# Designing a nanobody against a fungal Cx9C protein

A helix-borne glutamate sets its negative charge among the prolines and hydrophobic side chains of one site on the mitochondrial Cx9C motif-containing protein 4 of Ophiocordyceps australis. That protein, or possibly one domain of it, is the target for a 125-residue nanobody. All structures and binding outcomes here are computed, and none has been measured.

Target: MTKDSPRSDVDAQPPCHPRACAIQNCLVSNNYNEAKCQAAVRALYDCCDAFYERYGNDASTPSCPMASLLQLKMRQLNKQN

Starting nanobody: QVQLVESGGGVVQTGDSLMLSCTVSGHNFSFYNMGWFRQTPRKQREFVAAINHSGKITIYGNSVKGRFTVSRDNAKNMVYLRMNSLKPEDTAVYFCAVIWIIISPSNLGDEVNYWGQGTQVTVSS

Here is the predicted structure of the unmutated complex.
Amino acid sequence: MTKDSPRSDVDAQPPCHPRACAIQNCLVSNNYNEAKCQAAVRALYDCCDAFYERYGNDASTPSCPMASLLQLKMRQLNKQN
Amino acid sequence: QVQLVESGGGVVQTGDSLMLSCTVSGHNFSFYNMGWFRQTPRKQREFVAAINHSGKITIYGNSVKGRFTVSRDNAKNMVYLRMNSLKPEDTAVYFCAVIWIIISPSNLGDEVNYWGQGTQVTVSS
């Protein structure tokens, strides 16, 4: 059991909410410099990926992009690295 | 599914004020971040304003800062855009949107989960 895994926040209410809050707090604290918040963004995407794995791509949570948008965002993030 | 219905658009004169409303279907409204965007025929869709789920964080596009105010009423499932000191340059179709995260204005359109149908605002000189 991974206590610090971003993927475990699928069990939050709403799912993945702590990861979304972490990104928003990071952006506010860094004057919306997204480059300084890439780790928090990846952690959310990991949680959202687990959410869709568990509940299917037709499910939704306010804290995640739609499944098709998530896949695009993950591809874009990986290309930048 | 989430449905967004904008209202309040119309034809006004330079210097007038106008308030747009957006009604959002469903019972999860209090978790949604909301935004307003606008589109003219010649330009890409432009970010106007955004408000987070609690209403505590607002951001505005540079062209409307100081003139427009975004607000929300979570009890009524509504988001508002009050537009003051309107100019002909504000003429556009205005769209309400659900945004899963509020980032810098230059990228915010990429973060939209759901778009409304749009309402026309025309500002006469």
């Amino acid at each position: 059991m991974t206590k610090d895994s971003p993927r475990s926040d699928v069990d939050a209410q709403p799912p993945c909410h702590p990861r979304a809050c972490a990104i928003q707090n990071c952006l506010v604290s860094n004057n919306y410099n997204e480059a300084k918040c890439q780790a928090a963004v990846r952690a959310l995407y990991d949680c959202c990926d687990a959410f869709y794995e568990r509940y299917g791509n037709d499910a939704s949570t306010p804290s995640c992009p739609m499944a098709s948008l998530l896949q695009l965002k993950m591809r874009q993030l990986n290309k930048q690295n | 599914q989430v449905q967004l219905v904008e209202s309040g658009g119309g034809v006004v004169q330079t210097g007038d004020s106008l308030m747009l409303s957006c009604t959002v279907s469903g019972h999860n409204f209090s978790f949604y971040n909301m935004g307003w965007f606008r589109q003219t025929p010649r330009k890409q869709r432009e970010f106007v304003a955004a408000i987070n789920h609690s209403g505590k964080i607002t951001i505005y596009g540079n062209s409307v800062k100081g003139r427009f105010t975004v607000s929300r009423d979570n009890a009524k499932n509504m988001v508002y855009l009050r537009m003051n000191s309107l100019k002909p340059e504000d003429t556009a179709v205005y769209f309400c949107a659900v945004i899963w995260i509020i980032i810098s204005p230059s990228n915010l359109g990429d973060e939209v989960n759901y778009w409304g149908q749009g309402t026309q605002v025309t500002v006469s000189s």

Numbering runs sequentially along each chain. Each design makes replacements in the nanobody's binding loops (CDRs) and is compared with the working design, the best so far.

## I102V+D110N

Q: What comes of shortening Ile102 and neutralizing Asp110, both in CDR3?

A: Predicted binding stays about level. Neither version docks convincingly, so there are no contacts to interpret. The starting nanobody remains the working design.

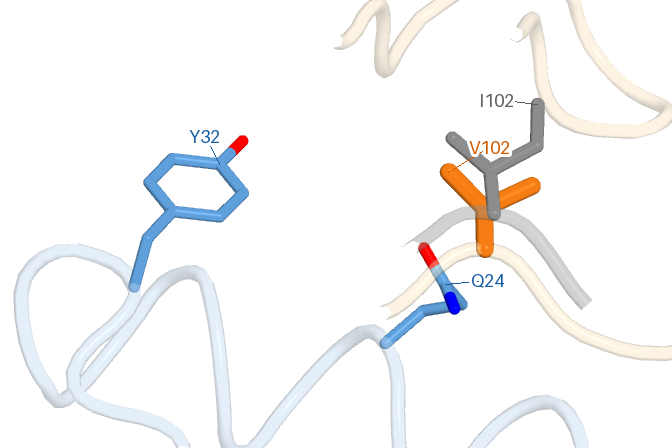
I102V near target Gln24 and Tyr32, with the old side chain gray, the new one orange and target residues blue. Here and below, any dashes link polar atoms that lie close in one sampled model; the text goes by what most predictions agree on, which may be fewer bonds.

## H53Y+I103A

Q: How does tyrosine at CDR2 position 53 fare alongside alanine at CDR3 position 103?

A: The modelled interaction gets stronger, and both replacements are kept. A credible pose emerges, with Tyr53 against target His17 and Ala103 grazing target Leu27, Tyr32 and Glu34. Either change could be responsible.

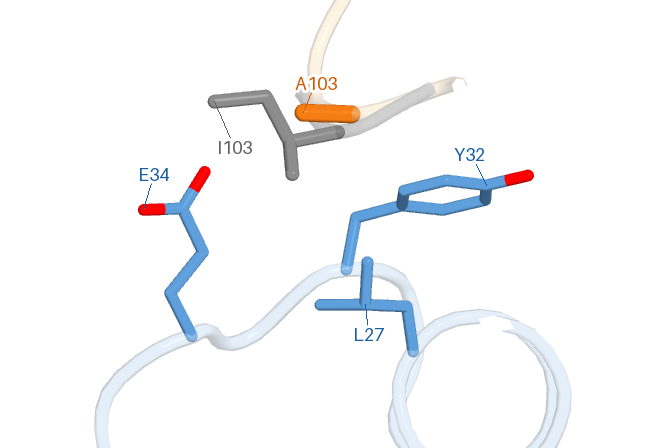
I103A beside target Leu27, Tyr32 and Glu34.

## E111Y

Q: What happens when CDR3's Glu111 becomes tyrosine?

A: The predicted gain is large, and Tyr111 joins the working design. Glu111 formed a salt bridge with target Lys73, whereas tyrosine hydrogen-bonds to target Glu34. Binder Ser104 and Asn107 now bond to Glu34 too, and binder Trp100 to target Tyr45. Replacing an acid with a neutral donor may let the loop settle around Glu34.

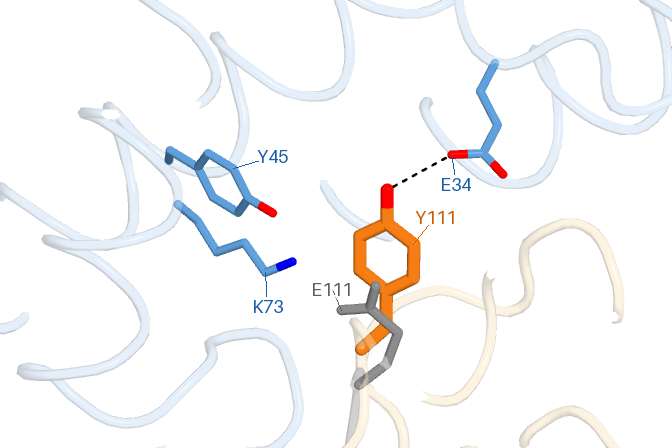
E111Y with target Glu34, Tyr45 and Lys73.

## Y53F+Y111K

Q: What about phenylalanine at 53 with lysine at 111?

A: Computed binding goes down sharply. Phe53 still rests on target His17. Lys111 makes a salt bridge with target Glu34 but lies near the target's Lys73, where repulsion may offset the attraction.

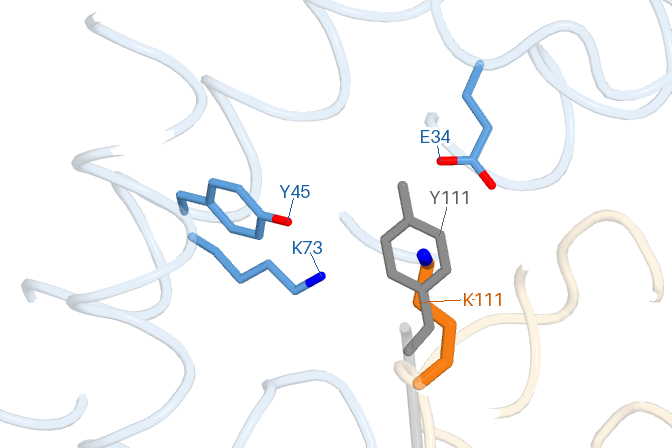
Y111K with target Glu34, Tyr45 and Lys73.

## N28S+Y111D+V112A

Q: How does aspartate at 111 do, with smaller residues at 28 in CDR1 and 112 in CDR3?

A: Predicted affinity is much lower. Asp111 trades the hydrogen bond to target Glu34 for a salt bridge with Lys73, echoing the original glutamate. Ser28 lets go of target Pro62, and Ala112 loses a faint contact with Leu69, so the cost may be shared.

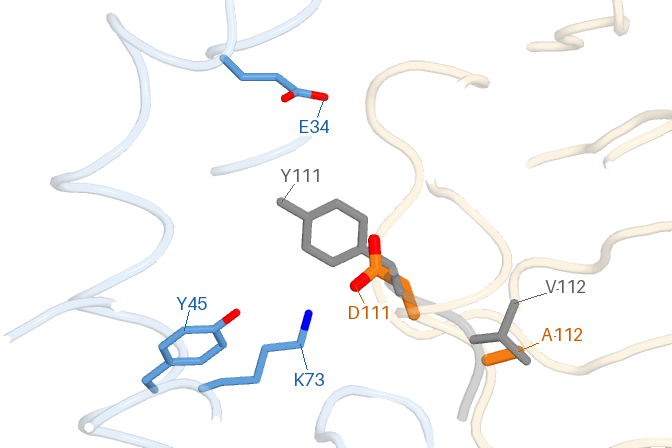
Y111D+V112A with target Glu34, Tyr45 and Lys73.

## Y111H

Q: What does histidine alone do at 111?

A: It brings a large predicted loss. The hydrogen bond disappears, and His111 only brushes target Glu34 and Lys73. A polar ring is apparently not enough without tyrosine's reach.

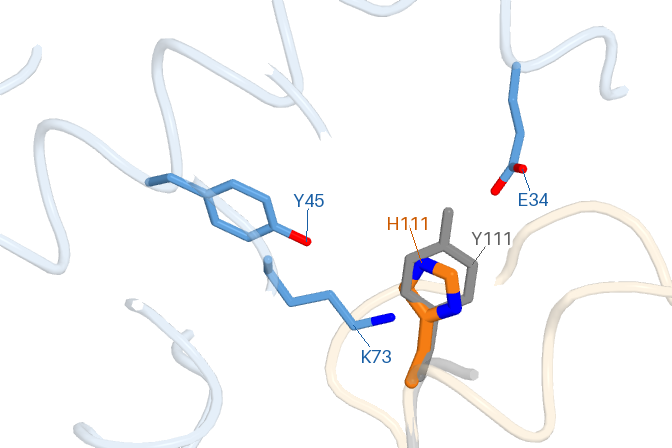
Y111H with target Glu34, Tyr45 and Lys73.

## F31G+Y111F+V112I

Q: What follows from glycine at CDR1 position 31, phenylalanine at 111 and isoleucine at 112?

A: The predicted effect is negative. Gly31 gives up the ring that covered target Pro14, His17 and Pro62, and Phe111 lacks the hydroxyl that bonded to Glu34. Both losses plausibly matter. Ile112, like valine, just skims target Leu69.

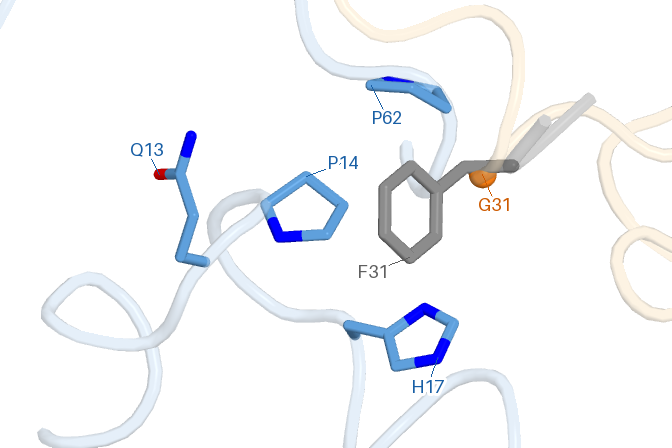
F31G with target Gln13, Pro14, His17 and Pro62.

## I57S+I102V+N107D

Q: How do serine at CDR2 position 57, valine at 102 and aspartate at CDR3 position 107 combine?

A: The modelled interaction gets weaker. Ser57 loses a light touch on target Tyr32, while Val102 retains the backbone hydrogen bond to Gln24. The likeliest cause is Asp107, which puts a negative charge beside target Glu34 in place of a hydrogen bond.

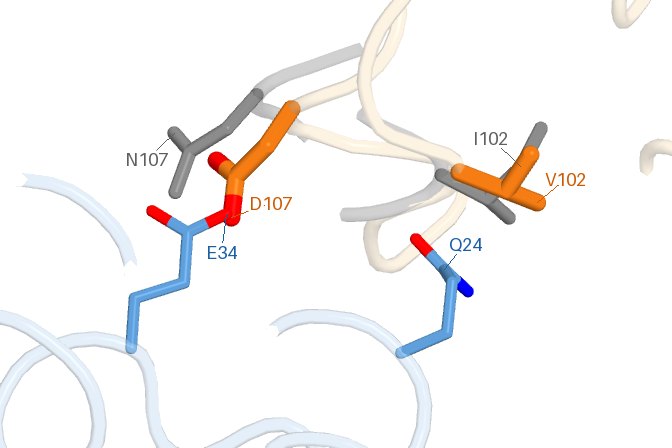
I102V+N107D with target Gln24 and Glu34.

## N28K+I101L

Q: What if position 28 takes lysine and CDR3's Ile101 becomes leucine?

A: Computed binding falls steeply. Lys28 hardly meets target Pro62, where asparagine made firm contact. Leu101 keeps target Ile23 and adds Leu27, but binder Trp100 loses its bond to Tyr45. The contacts do not single out a cause.

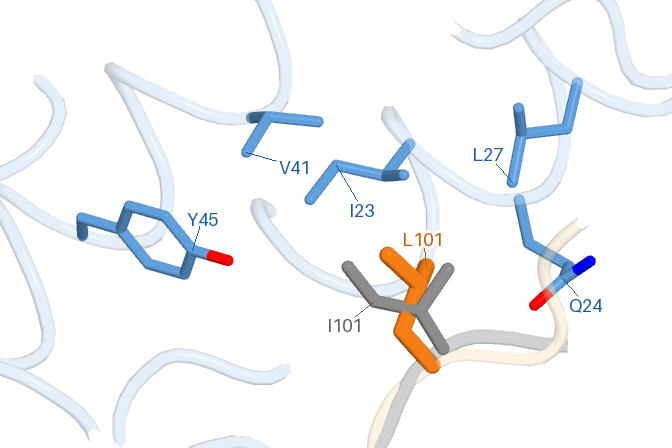
I101L with target Ile23, Gln24, Leu27, Val41 and Tyr45.

## W100F

Q: What does phenylalanine do in place of CDR3's Trp100?

A: Predicted affinity is essentially unchanged, and tryptophan stays. Phe100 lies against the same target residues, Tyr45, Pro65, Leu69 and Lys73, without hydrogen-bonding to Tyr45. Aromatic packing seems to count for more here than that bond.

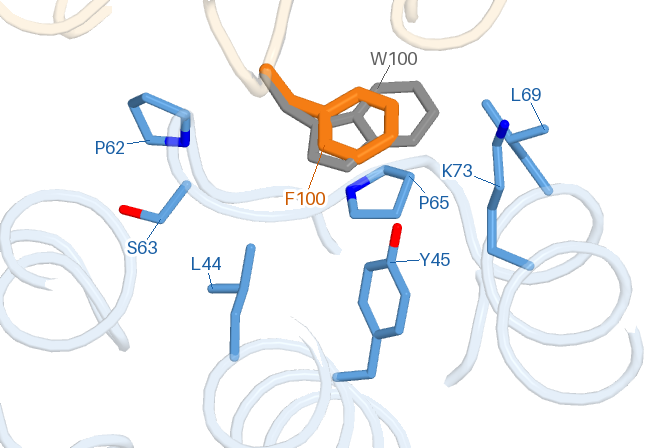
W100F amid target Leu44, Tyr45, Pro62, Ser63, Pro65, Leu69 and Lys73.

## I102L+S104N+Y111R

Q: How does CDR3 respond to leucine at 102, asparagine at 104 and arginine at 111?

A: The result is a large predicted loss. Arg111, like lysine earlier, pairs with target Glu34 while approaching the positive Lys73. Asn104 drops serine's hydrogen bonds to Glu34, and Leu102 lacks the backbone bond to target Gln24. Any of these could contribute.

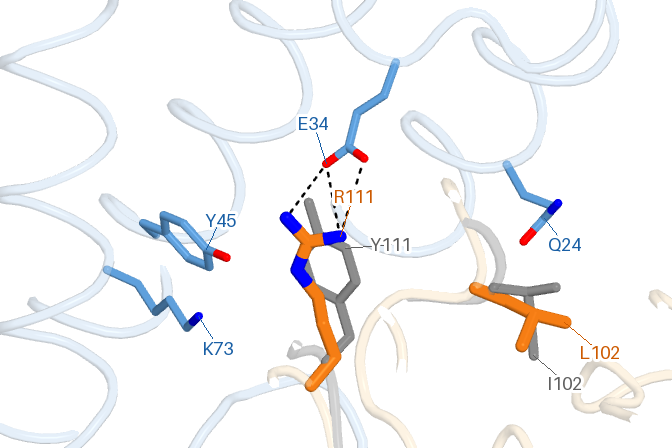
I102L+Y111R with target Gln24, Glu34, Tyr45 and Lys73.

## N28F+I102L+D110E

Q: What about leucine at 102 with phenylalanine at 28 and glutamate at 110?

A: Computed binding goes up, and all three enter the working design. Phe28 extends asparagine's contact with target Pro62 to Pro14 and Pro15; aromatic faces generally suit proline rings. The longer Glu110 keeps its backbone bond to target Lys73 and adds a salt bridge. Leu102 preserves the backbone bond to Gln24 this time. The credit cannot be divided.

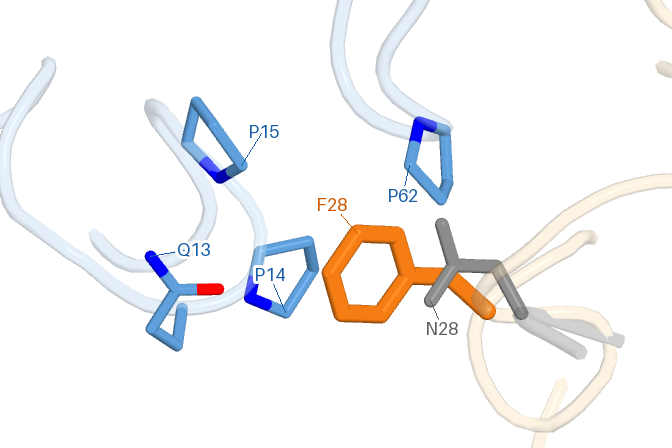
N28F with target Gln13, Pro14, Pro15 and Pro62.

## I101A

Q: What happens when Ile101 is trimmed to alanine?

A: The modelled interaction gets far weaker. Isoleucine nestled against target Ile23 and Val41, while alanine scarcely reaches Ile23. This single change suggests that the hydrophobic patch needs filling.

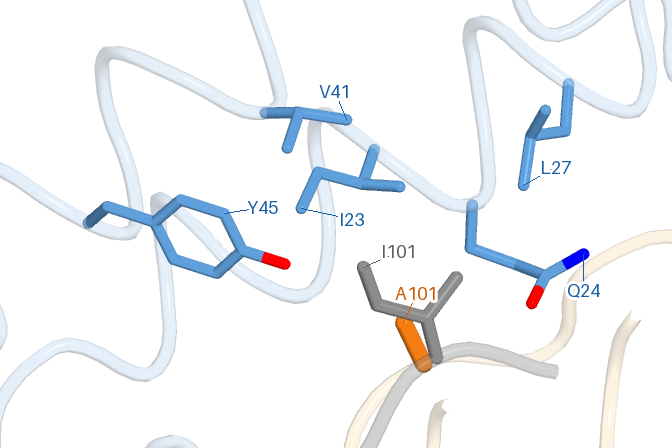
I101A with target Ile23, Gln24, Leu27, Val41 and Tyr45.

## N107R

Q: How does arginine fare at 107?

A: Computed binding holds steady, so asparagine remains. Arg107 swaps the hydrogen bond to target Glu34 for a salt bridge, while binder Glu110 loses its own bridge to Lys73. The two effects may cancel.

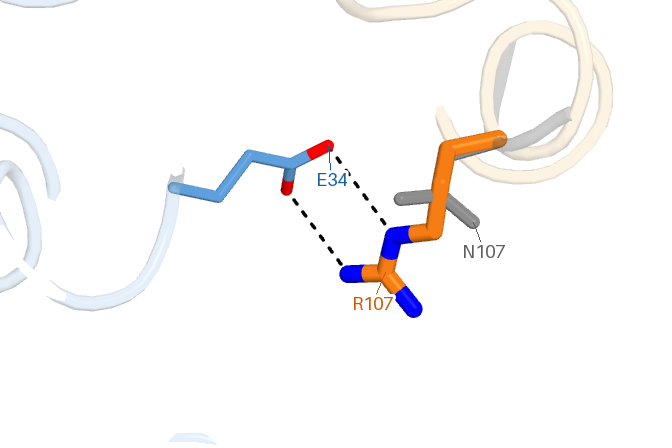
N107R beside target Glu34.

## F28L+F31L+I101V

Q: What comes of leucines at 28 and 31 with valine at 101?

A: Predicted affinity is far lower. Leu28 loses target Pro14 and Pro15, Leu31 loses His17, and Val101 loses Val41. All three remain hydrophobic, which points to size and shape as the problem.

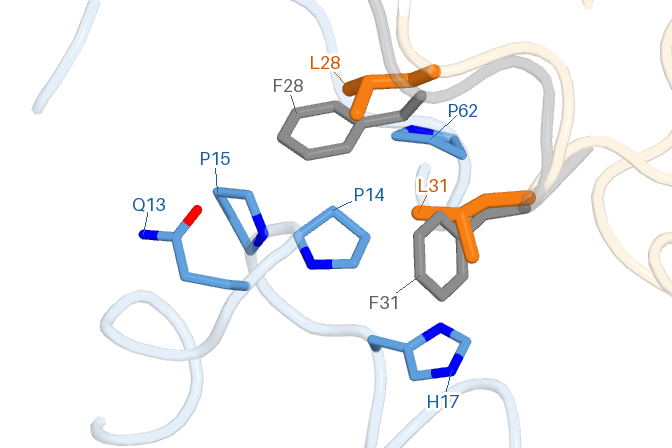
F28L+F31L with target Gln13, Pro14, Pro15, His17 and Pro62.

## Y32V+N113V

Q: What if the binder's Tyr32 in CDR1 and Asn113 in CDR3 both become valine?

A: The predicted effect is strongly negative, and no reliable pose remains. Binder Tyr32 lay against target Pro62, while Asn113 touched Pro65 and hydrogen-bonded to the backbone of Cys64 and Met66. Valine offers neither a ring nor a polar side chain, though which loss dominates is unknown.

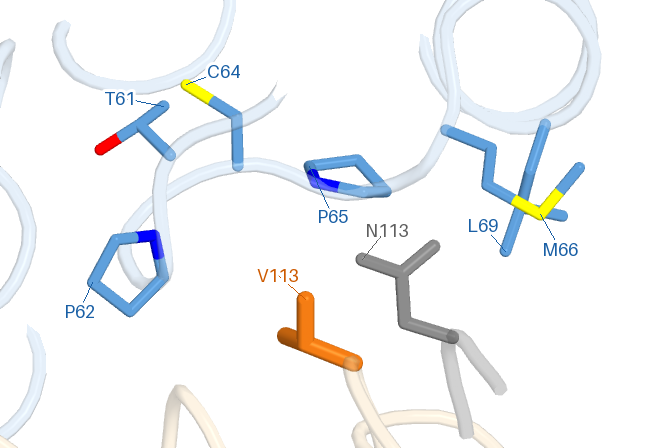
N113V with target Thr61, Pro62, Cys64, Pro65, Met66 and Leu69.

## F31L+N107V

Q: How does leucine at 31 do alongside valine at 107?

A: Computed binding goes down. Leu31 again misses target His17. Val107 touches target Glu34 but cannot hydrogen-bond to it, and binder Tyr111 loses its bond there too. Both replacements may play a part.

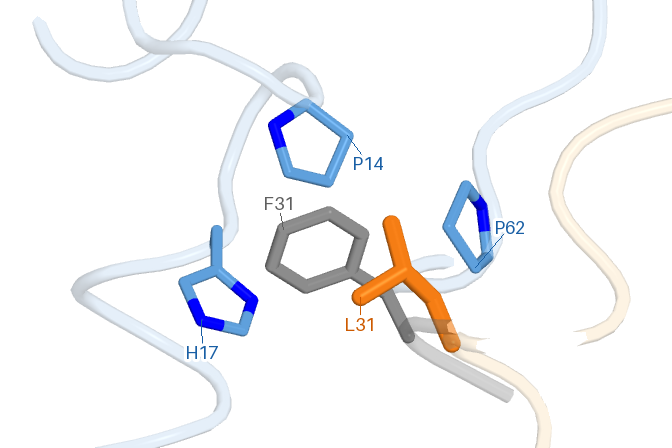
F31L with target Pro14, His17 and Pro62.

## What this target wants

The best design carries N28F+H53Y+I102L+I103A+D110E+E111Y. It has a confidently modelled interface and far higher predicted affinity than the start.

Final nanobody: QVQLVESGGGVVQTGDSLMLSCTVSGHFFSFYNMGWFRQTPRKQREFVAAINYSGKITIYGNSVKGRFTVSRDNAKNMVYLRMNSLKPEDTAVYFCAVIWILASPSNLGEYVNYWGQGTQVTVSS

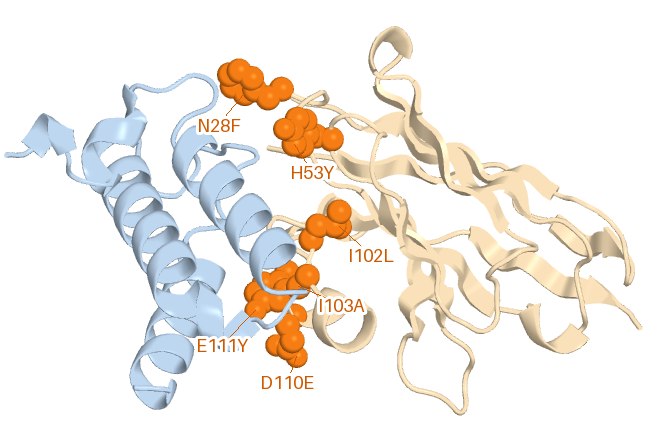
The final complex, with the target pale blue, the binder pale orange and side chains that differ from the start as orange spheres.

In CDR1, the predictions favor aromatic rings at 28, 31 and 32 against the target's prolines, though each was tested only alongside other replacements. In CDR3, they favor tryptophan or phenylalanine at 100 and isoleucine at 101, filling the space by target Ile23 and Val41.

Around target Glu34, the preference is for hydrogen-bond donors: tyrosine at 111 above all, and asparagine or arginine at 107. The favored design also has Glu110 paired with target Lys73, the backbone of 102 bonded to Gln24, and Asn113 holding the backbone of Cys64 and Met66.

The predictions argue against histidine or either charge at 111, an acid or valine at 107, and smaller side chains at 31 or 101. A salt bridge alone does not ensure a predicted gain, since every design with one at 111 trails its tyrosine counterpart.